# Mutating an antibody Fv against ArsD

The target is the bacterial arsenite efflux transporter metallochaperone ArsD, whose residues carry no prefix: MARLEIFEPARCCPSGVCGTNIDQGLVQFTADLEWVKSRGVEVERYNLAQQPDKFVQSEPVKNAMALAGDKCLPIILADGRIVAQNTYPDRSILARLAGLATE

The starting Fv has heavy (H:) and light (L:) chains, each numbered sequentially: VH: EVQLVQSGGDLVQPGGSLRLSCAVSGFNFSGYVMTWVRQAPGRGLEWVSLIIFEDIPFYADSVKGRFTISRDNSKNTLYLQMNSLRVEDTAVYYCARKGSRDDDDQMRDYWGQGTLVTVSS VL: DIQMTQSPSALSASVGDRVTITCQASQDIGNYLNWYQQKPGKAPKLLIYDASNLQTGVPSRFSGGGSGTDFTFTISSLQPEDIATYYCHQTFTIPRTFGQGTKVELK

Computed backbone of the complex, before any changes:
């Protein structure tokens, strides 16, 4: 199983719920990440506003952002390698990226 | 030894421009978030701006559109270009390196000595 | 924007006294709160990061606590060199914000 790190753009709150504003895609992605975690996958989530040091410390993320700025976010790393950019994958894709594929 | 040496403070008239500089040494400049914080005389600290990497800046609403943060990693220097200056921009301006890195630096923050900008007719 | 409100704005205390400063955030900021000390004419100095962690080289008489919206900063036994203004500072979101400061003076 891979360790997943998700690097997300700056938001007023990390969950995608900011007062009355709700990003349903982000709510679903958050639920899908919790499902992946329940299968024993290590998942860390970083927000550009809250953990900018994590971005600067990651060479793959630093290099991707040097080319595309924040347009490449979100970035997903599996065991330190970029496996997705500029997209919130659905549950089935997340499972594959984490190495949870059955059958 | 980590050092942040500031320059560029001056007395200017309202509407004028200044560029502040913060020359850094003793660490890998390109690996850190750099920040500007100001303090008006007798007042508290106010965050002004930060820059992530070379090209992702963020600004306080009070300076947005008038101030530009930038960095030149080949010169190890952080800049704050201040345009359309107002009397309320009068302050001591501090540059700072935020956060610690894996390169054996255990201090999270380092600050410049401050430079005074006075905006007055 | 997240407003940070410190209490008190100023205090006087004697050497050896316990000093407590509070900071309230206008929304839940988890533990993304730092405490700074500033002496006149000097740059701010980080004392406490992420609500409760003591910065390297800072004396153990300084401590921080709390999470969410309510935070405390404590000097267990005030020393003459602790005379300064203290600021809380949130790092939860952009724009970053400071409390208005608490000036600590000797009686």
């Amino acid at each position: 199983m891979a360790r997943l790190e998700i690097f997300e753009p700056a938001r007023c709150c990390p969950s995608g719920v900011c007062g009355t504003n709700i990003d349903q895609g982000l709510v679903q992605f958050t639920a899908d990440l919790e499902w992946v975690k329940s299968r024993g996958v290590e998942v860390e989530r970083y927000n550009l506003a809250q953990q900018p040091d994590k971005f600067v410390q990651s060479e793959p993320v630093k290099n991707a952002m040097a080319l595309a700025g924040d347009k490449c976010l979100p970035i997903i790393l599996a065991d330190g390698r970029i496996v997705a950019q500029n997209t919130y994958p659905d549950r089935s894709i997340l499972a594959r990226l984490a190495g949870l594929a059955t059958e | 030894e980590v050092q942040l040496v500031q320059s560029g403070g001056d007395l200017v008239q309202p509407g004028g421009s200044l560029r502040l500089s913060c020359a850094v040494s003793g660490f890998n400049f390109s690996g850190y978030v750099m920040t500007w914080v100001r303090q008006a005389p007798g007042r508290g600290l106010e965050w002004v701006s930060l820059i992530i990497f070379e090209d992702i800046p963020f600004y306080a609403d009070s300076v947005k559109g008038r101030f530009t943060i930038s960095r030149d990693n080949s010169k190890n220097t952080l800049y704050l270009q201040m345009n359309s200056l107002r009397v309320e921009d009068t302050a001591v301006y501090y540059c700072a390196r935020k956060g610690s890195r894996d390169d054996d630096d255990q201090m999270r923050d380092y600050w410049g000595q401050g430079t005074l900008v006075t905006v007055s007719s | 924007d997240i407003q940070m409100t410190q209490s008190p704005s100023a205090l006087s205390a004697s050497v050896g006294d316990r000093v407590t400063i509070t900071c309230q955030a206008s929304q839940d900021i988890g533990n993304y709160l730092n405490w700074y000390q500033q002496k006149p004419g000097k740059a701010p100095k980080l004392l406490i990061y992420d609500a409760s962690n003591l910065q390297t080289g800072v004396p153990s008489r300084f401590s921080g606590g709390g999470s969410g919206t309510d935070f405390t900063f404590t000097i267990s036994s005030l020393q003459p060199e602790d005379i300064a203004t203290y600021y809380c500072h949130q790092t939860f979101t952009i724009p970053r914000t400071f409390g208005q400061g608490t000036k600590v003076e000797l009686k």

Every structure and every change in binding described here is predicted rather than measured.

## The light chain at A49 and Q50

The first mutant carries L:R96K in CDR-L3. In the starting design, which is the initial reference, this arginine donates a hydrogen bond to the backbone of target A49. If the mutation is made, the Fv is predicted to bind ArsD worse. The mutant cannot be placed reliably on the target, so its contacts are unknown. Lysine keeps the positive charge, which suggests that the reach or geometry of arginine's guanidinium group matters too.

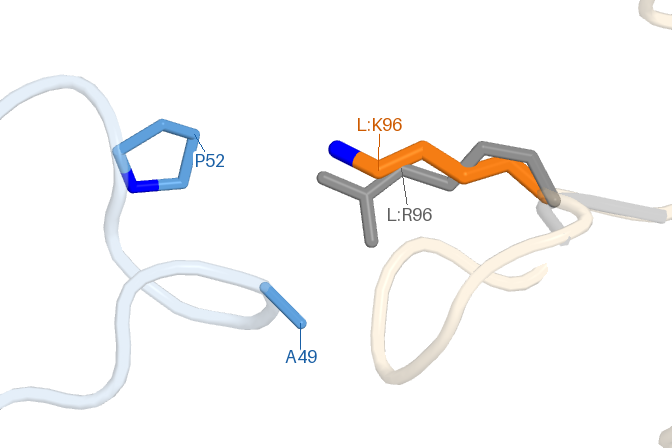
L:R96K is overlaid on the reference pose beside target A49 and P52, with the old side chain gray, the new one orange and target residues blue. Each close-up shows one of several predicted models, with close polar atoms joined by dashes; only those that persist from model to model count as bonds in the text.

L:Y32L replaces a CDR-L1 tyrosine that lies against Q50 and hydrogen-bonds to Q51. Given this mutation, predicted binding rises sharply, and the mutant becomes the reference. Leucine keeps the Q50 contact and gives up the bond to Q51, while the backbone of H:G31 gains a hydrogen bond to Q57. The site may prefer a plain nonpolar surface, since a partly buried hydroxyl does not always repay the cost of shedding its water.

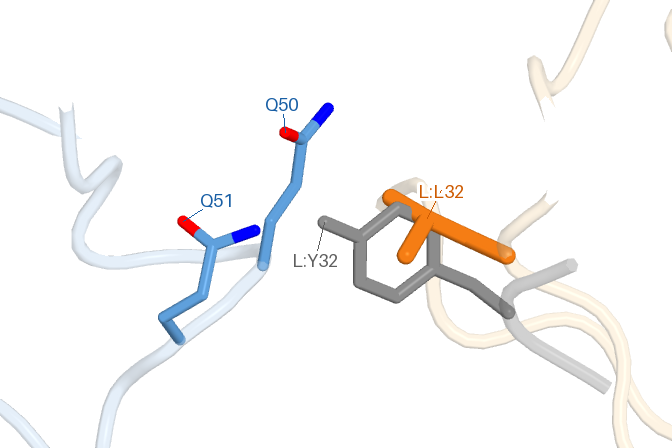
L:Y32L is shown with target Q50 and Q51.

L:F92D alters a CDR-L3 phenylalanine that rests on Q50 and also bonds to it through its own backbone. The computed effect is much weaker target engagement than in the reference. No dependable binding arrangement emerges. A likely explanation is that a small, charged aspartate cannot cover Q50 as a broad aromatic ring does.

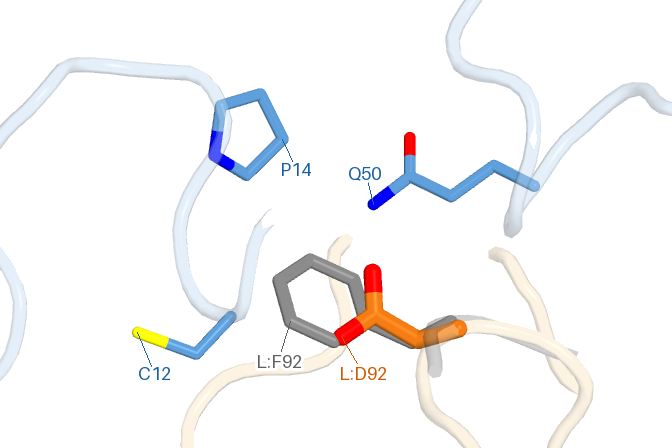
L:F92D is overlaid on the reference pose near target C12, P14 and Q50.

The next mutant pairs L:F92L, at the same Q50 contact, with H:S100N, at a CDR-H3 serine that only grazes D53. Predicted affinity after these mutations is greatly reduced, and the position of the Fv becomes uncertain. Leucine is hydrophobic but lacks a flat ring, so shape may count at L:92, although the heavy-chain mutation could also be responsible.

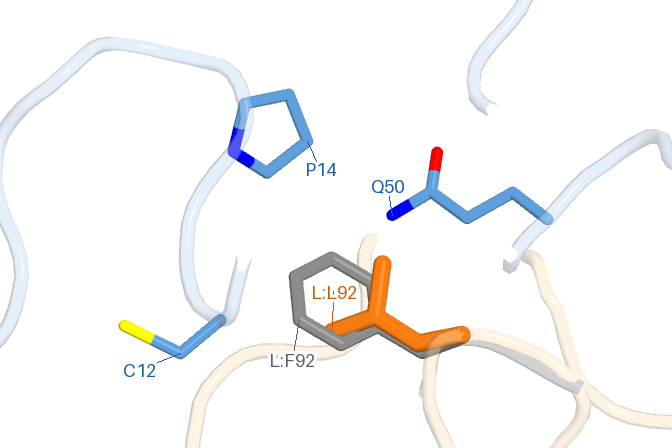
L:F92L is superimposed on the reference pose with target C12, P14 and Q50.

## The loops around A49, P52 and D53

H:K98D reverses the charge of a CDR-H3 lysine that has no lasting contact with ArsD. The modeled complex suggests that this tightens binding, and the mutant, which retains L:Y32L, becomes the reference. The aspartate only brushes P52, too little to explain the gain. An indirect effect on loop shape or local charge is possible.

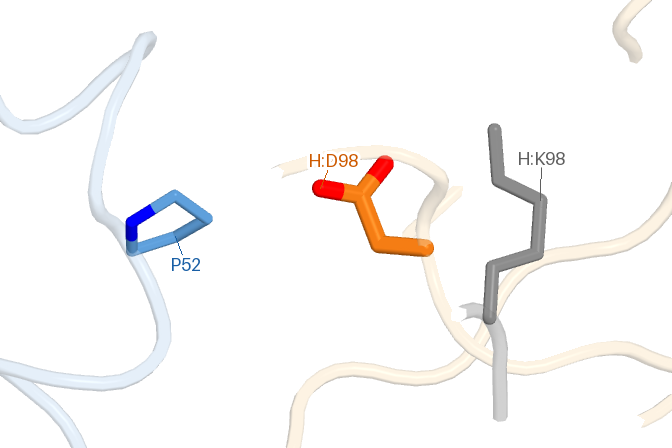
H:K98D is shown beside target P52.

H:G31A and L:F92P are made together. The CDR-H1 glycine bonds to Q57 through its backbone, while L:F92 now touches C12, P14 and Q50 and keeps its backbone bond to Q50. With both mutations, the Fv is expected to bind far worse. The model settles on no trustworthy complex. Each substitution restricts the backbone, and proline also removes the aromatic ring, so either could account for the loss.

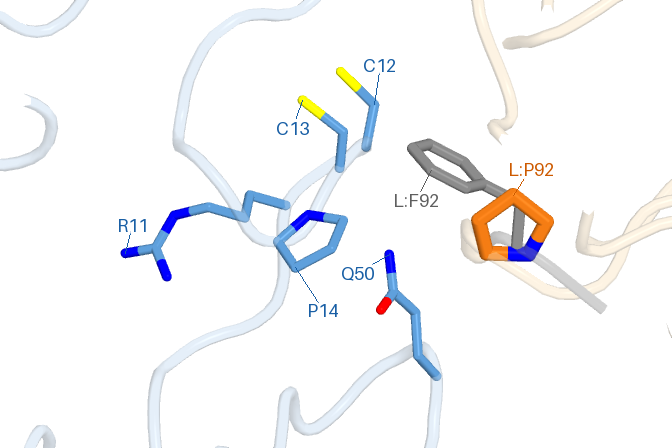
L:F92P is shown with target R11, C12, C13, P14 and Q50.

H:Y32Q and H:V33R change neighbors in CDR-H1. The tyrosine leans on D53, and the valine sits against P52 with its backbone bonded to D53. Given this pair, predicted binding drops steeply. The glutamine makes no persistent contact, whereas the arginine touches P52 and forms a salt bridge with D53. The Fv shifts, bringing H:I56 against G69 and breaking the bond from H:G31 to Q57. The salt bridge apparently cannot make up for the disturbed fit of the loop.

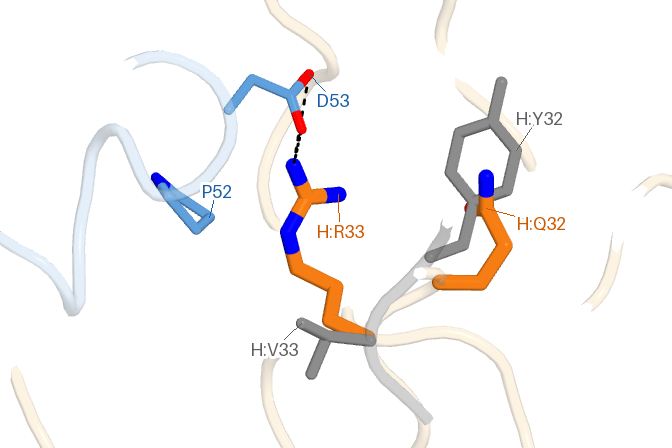
H:V33R and H:Y32Q are shown with target P52 and D53, the reference overlaid on the mutant's pose.

L:R96I puts a branched hydrocarbon in place of the arginine that bonds to the A49 backbone. Its predicted effect on target engagement is a large reduction relative to the reference. The Fv finds no well-defined placement, plausibly because isoleucine's side chain has no donor to offer that backbone.

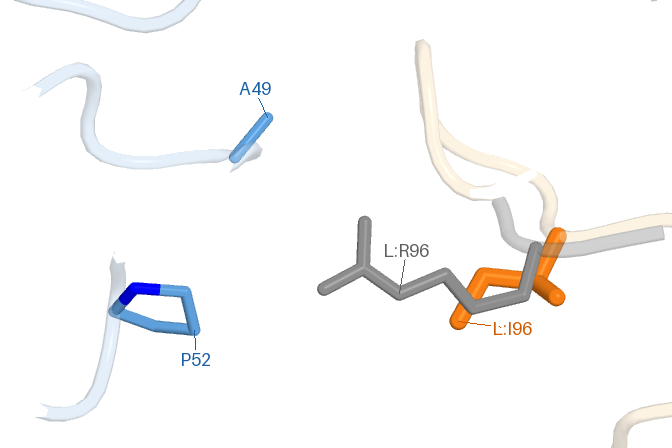
L:R96I is overlaid on the reference pose beside target A49 and P52.

H:Y32L removes the ring lying against D53, and the accompanying H:D103R replaces a CDR-H3 aspartate in light contact with K54. Computed affinity after these mutations is reduced. The leucine merely skims V56, while the arginine lies along Q57 and bonds to its backbone. The backbone of H:R101 gains bonds to D53 and Q57, and H:I56 meets G69, but H:G31 and H:V33 lose their backbone bonds to the target. The new contacts seem to be worth less than the CDR-H1 contacts they replace, though neither mutation can be blamed alone.

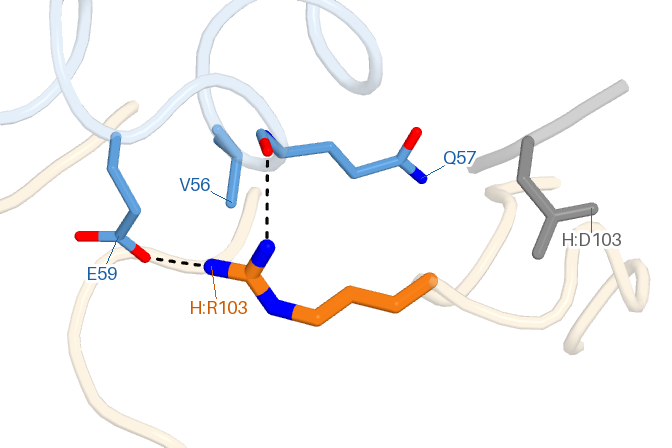
H:D103R is shown with target V56, Q57 and E59, the reference overlaid on the mutant's pose.

L:R96T substitutes a small hydroxyl-bearing residue for the arginine bonded to A49. Modeling suggests that it loosens binding greatly compared with the reference, and it yields no reliable set of contacts. Threonine can donate a hydrogen bond, but it is probably too short to reach the target backbone from here.

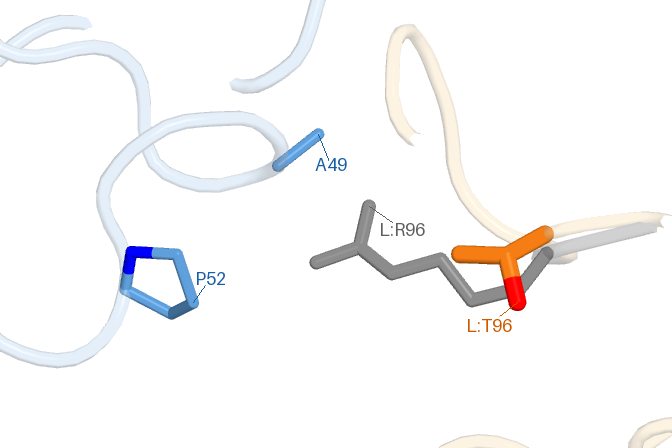
L:R96T is superimposed on the reference pose with target A49 and P52.

## The helical surface and its neighboring loops

H:F53H changes a CDR-H2 phenylalanine that nestles among F55, V56, K62 and M65 on the target's helices. If this mutation is made, the Fv is predicted to bind worse. Histidine retains only the K62 contact, although H:I56 now touches G69 and H:F58 touches L48. The smaller, more polar ring is probably a poorer match for this largely hydrophobic patch.

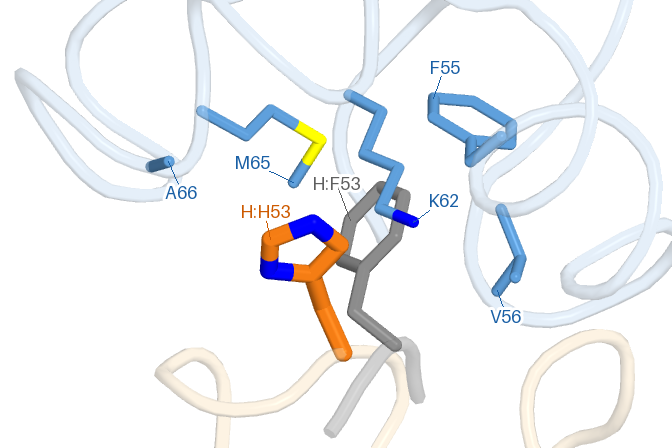
H:F53H is shown with target F55, V56, K62, M65 and A66.

H:V33N replaces the valine that covers P52 and bonds through its backbone to D53. Given this mutation, modeled binding drops markedly. Asparagine hydrogen-bonds to D53 but no longer covers P52. H:I56 gains contact with G69, and H:G31 loses its bond to Q57. As with the arginine tried here, a polar link to D53 appears to be a poor substitute for a compact nonpolar group beside the proline ring.

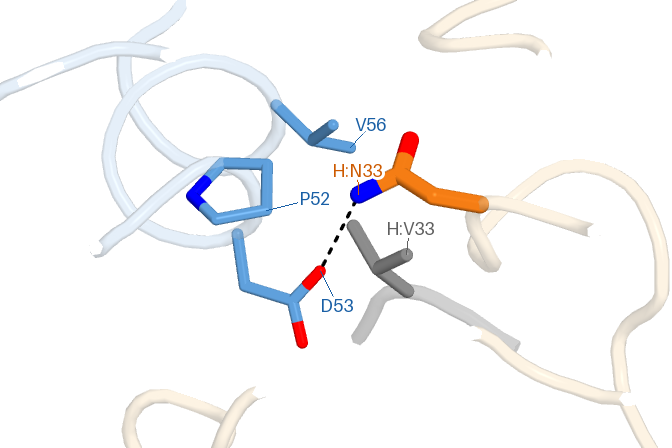
H:V33N is shown with target P52, D53 and V56.

H:F53W enlarges the ring that sits among F55, V56, K62 and M65. The predicted effect is weaker engagement than in the reference. Tryptophan keeps all those neighbors, adds V61 and bonds to the backbone of V56, yet the adjacent H:I52 loses contact with P52. The extra bulk may be accommodated at the expense of nearby packing. Together with the histidine result, this points to a site sized for phenylalanine.

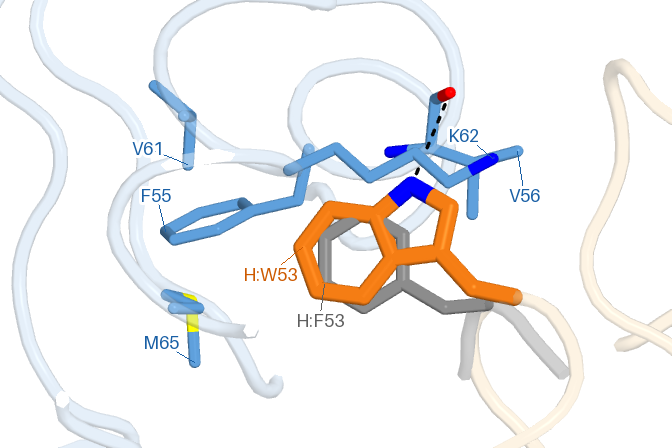
H:F53W is shown with target F55, V56, V61, K62 and M65.

L:R96N offers an amide in place of the guanidinium group bonded to the A49 backbone. Predicted affinity after this mutation is much reduced, and the binding geometry is left unresolved. Asparagine has a hydrogen-bond donor, but it presumably needs arginine's length, and perhaps its charge, to serve here.

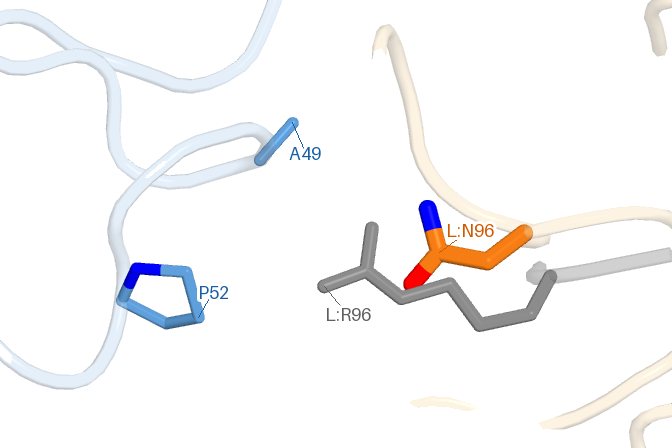
L:R96N is shown beside target A49 and P52.

H:I56F and L:L32F each introduce an aromatic ring. The CDR-H2 isoleucine makes only glancing contact with M65, and the CDR-L1 leucine rests on Q50. The modeled complex suggests that the pair tightens binding, and this mutant becomes the reference. H:F56 spreads over M65, G69 and D70, L:F32 stays against Q50, and H:D103 gains a salt bridge with K54. The broader packing at H:56 is a plausible contributor, but neither mutation is tested alone.

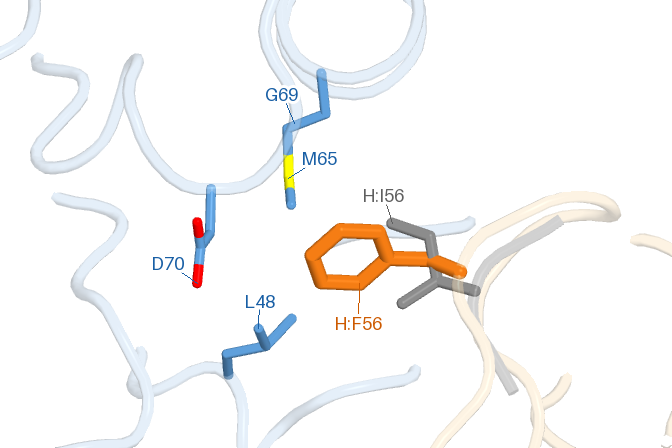
H:I56F is shown with target L48, M65, G69 and D70.

L:R96G removes the whole side chain that reaches the A49 backbone. With this mutation, the Fv is expected to bind far worse. Glycine keeps no stable contact with the target. H:S100 gains a hydrogen bond to D53, but both it and H:I52 come away from P52, and the salt bridge from H:D103 to K54 is lost. The arginine may therefore help to seat the heavy chain as well as the light chain.

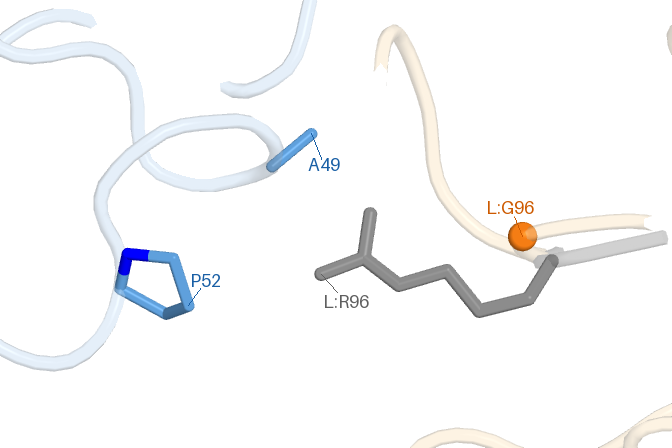
L:R96G is shown with target A49 and P52.

H:S100D adds a negative charge at a CDR-H3 serine that now lies against P52. Given this mutation, predicted binding drops. The aspartate contacts D53 instead, and the salt bridge between H:D103 and K54 disappears. Repulsion between the new carboxylate and D53 may unsettle the loop.

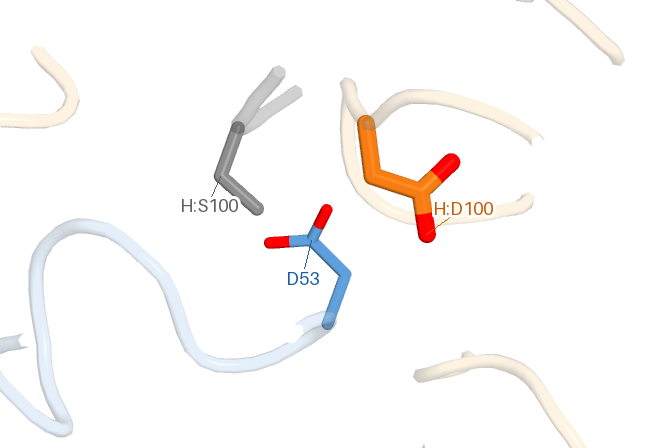
H:S100D is shown with target D53, the reference overlaid on the mutant's pose.

## The interface as a whole

The best design carries H:I56F, H:K98D and L:Y32F, the last reached by way of leucine. Its complex is modeled with confidence, and it is predicted to bind far better than the starting Fv.

Its sequence is: VH: EVQLVQSGGDLVQPGGSLRLSCAVSGFNFSGYVMTWVRQAPGRGLEWVSLIIFEDFPFYADSVKGRFTISRDNSKNTLYLQMNSLRVEDTAVYYCARDGSRDDDDQMRDYWGQGTLVTVSS VL: DIQMTQSPSALSASVGDRVTITCQASQDIGNFLNWYQQKPGKAPKLLIYDASNLQTGVPSRFSGGGSGTDFTFTISSLQPEDIATYYCHQTFTIPRTFGQGTKVELK

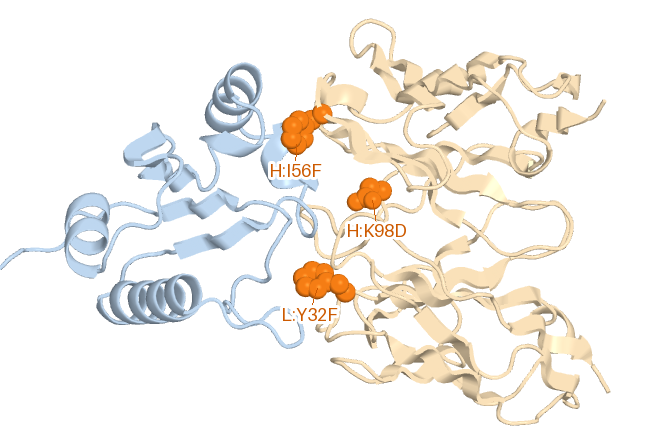
The final complex is shown with ArsD pale blue, the Fv pale orange and the side chains that differ from the start as orange spheres.

At the target loop bearing A49 and Q50, the predictions favor arginine at L:96, bonded to the A49 backbone. Lysine is worse there, and isoleucine, threonine, asparagine and glycine are far worse. Q50 is best served by a nonpolar residue, leucine or phenylalanine, at L:32 and by phenylalanine at L:92, where only aspartate is tested in isolation. L:I94 against A49 and H:I52 against L48 and P52 add hydrophobic contacts, but neither is varied.

Around P52 and D53, the predictions favor a compact valine at H:33 and a small, neutral serine at H:100. They also favor aspartate over lysine at H:98, for reasons the contacts leave open. The case for keeping H:G31, H:Y32 and H:D103, which meet Q57, D53 and K54 respectively, rests on paired mutations.

Toward M65, the predictions favor phenylalanine at H:53 over histidine or tryptophan, and phenylalanine at H:56 in company with L:F32. They argue against shortening L:R96, placing an acid at H:100 beside D53, and disturbing well-fitted nonpolar contacts for the sake of an extra hydrogen bond or salt bridge.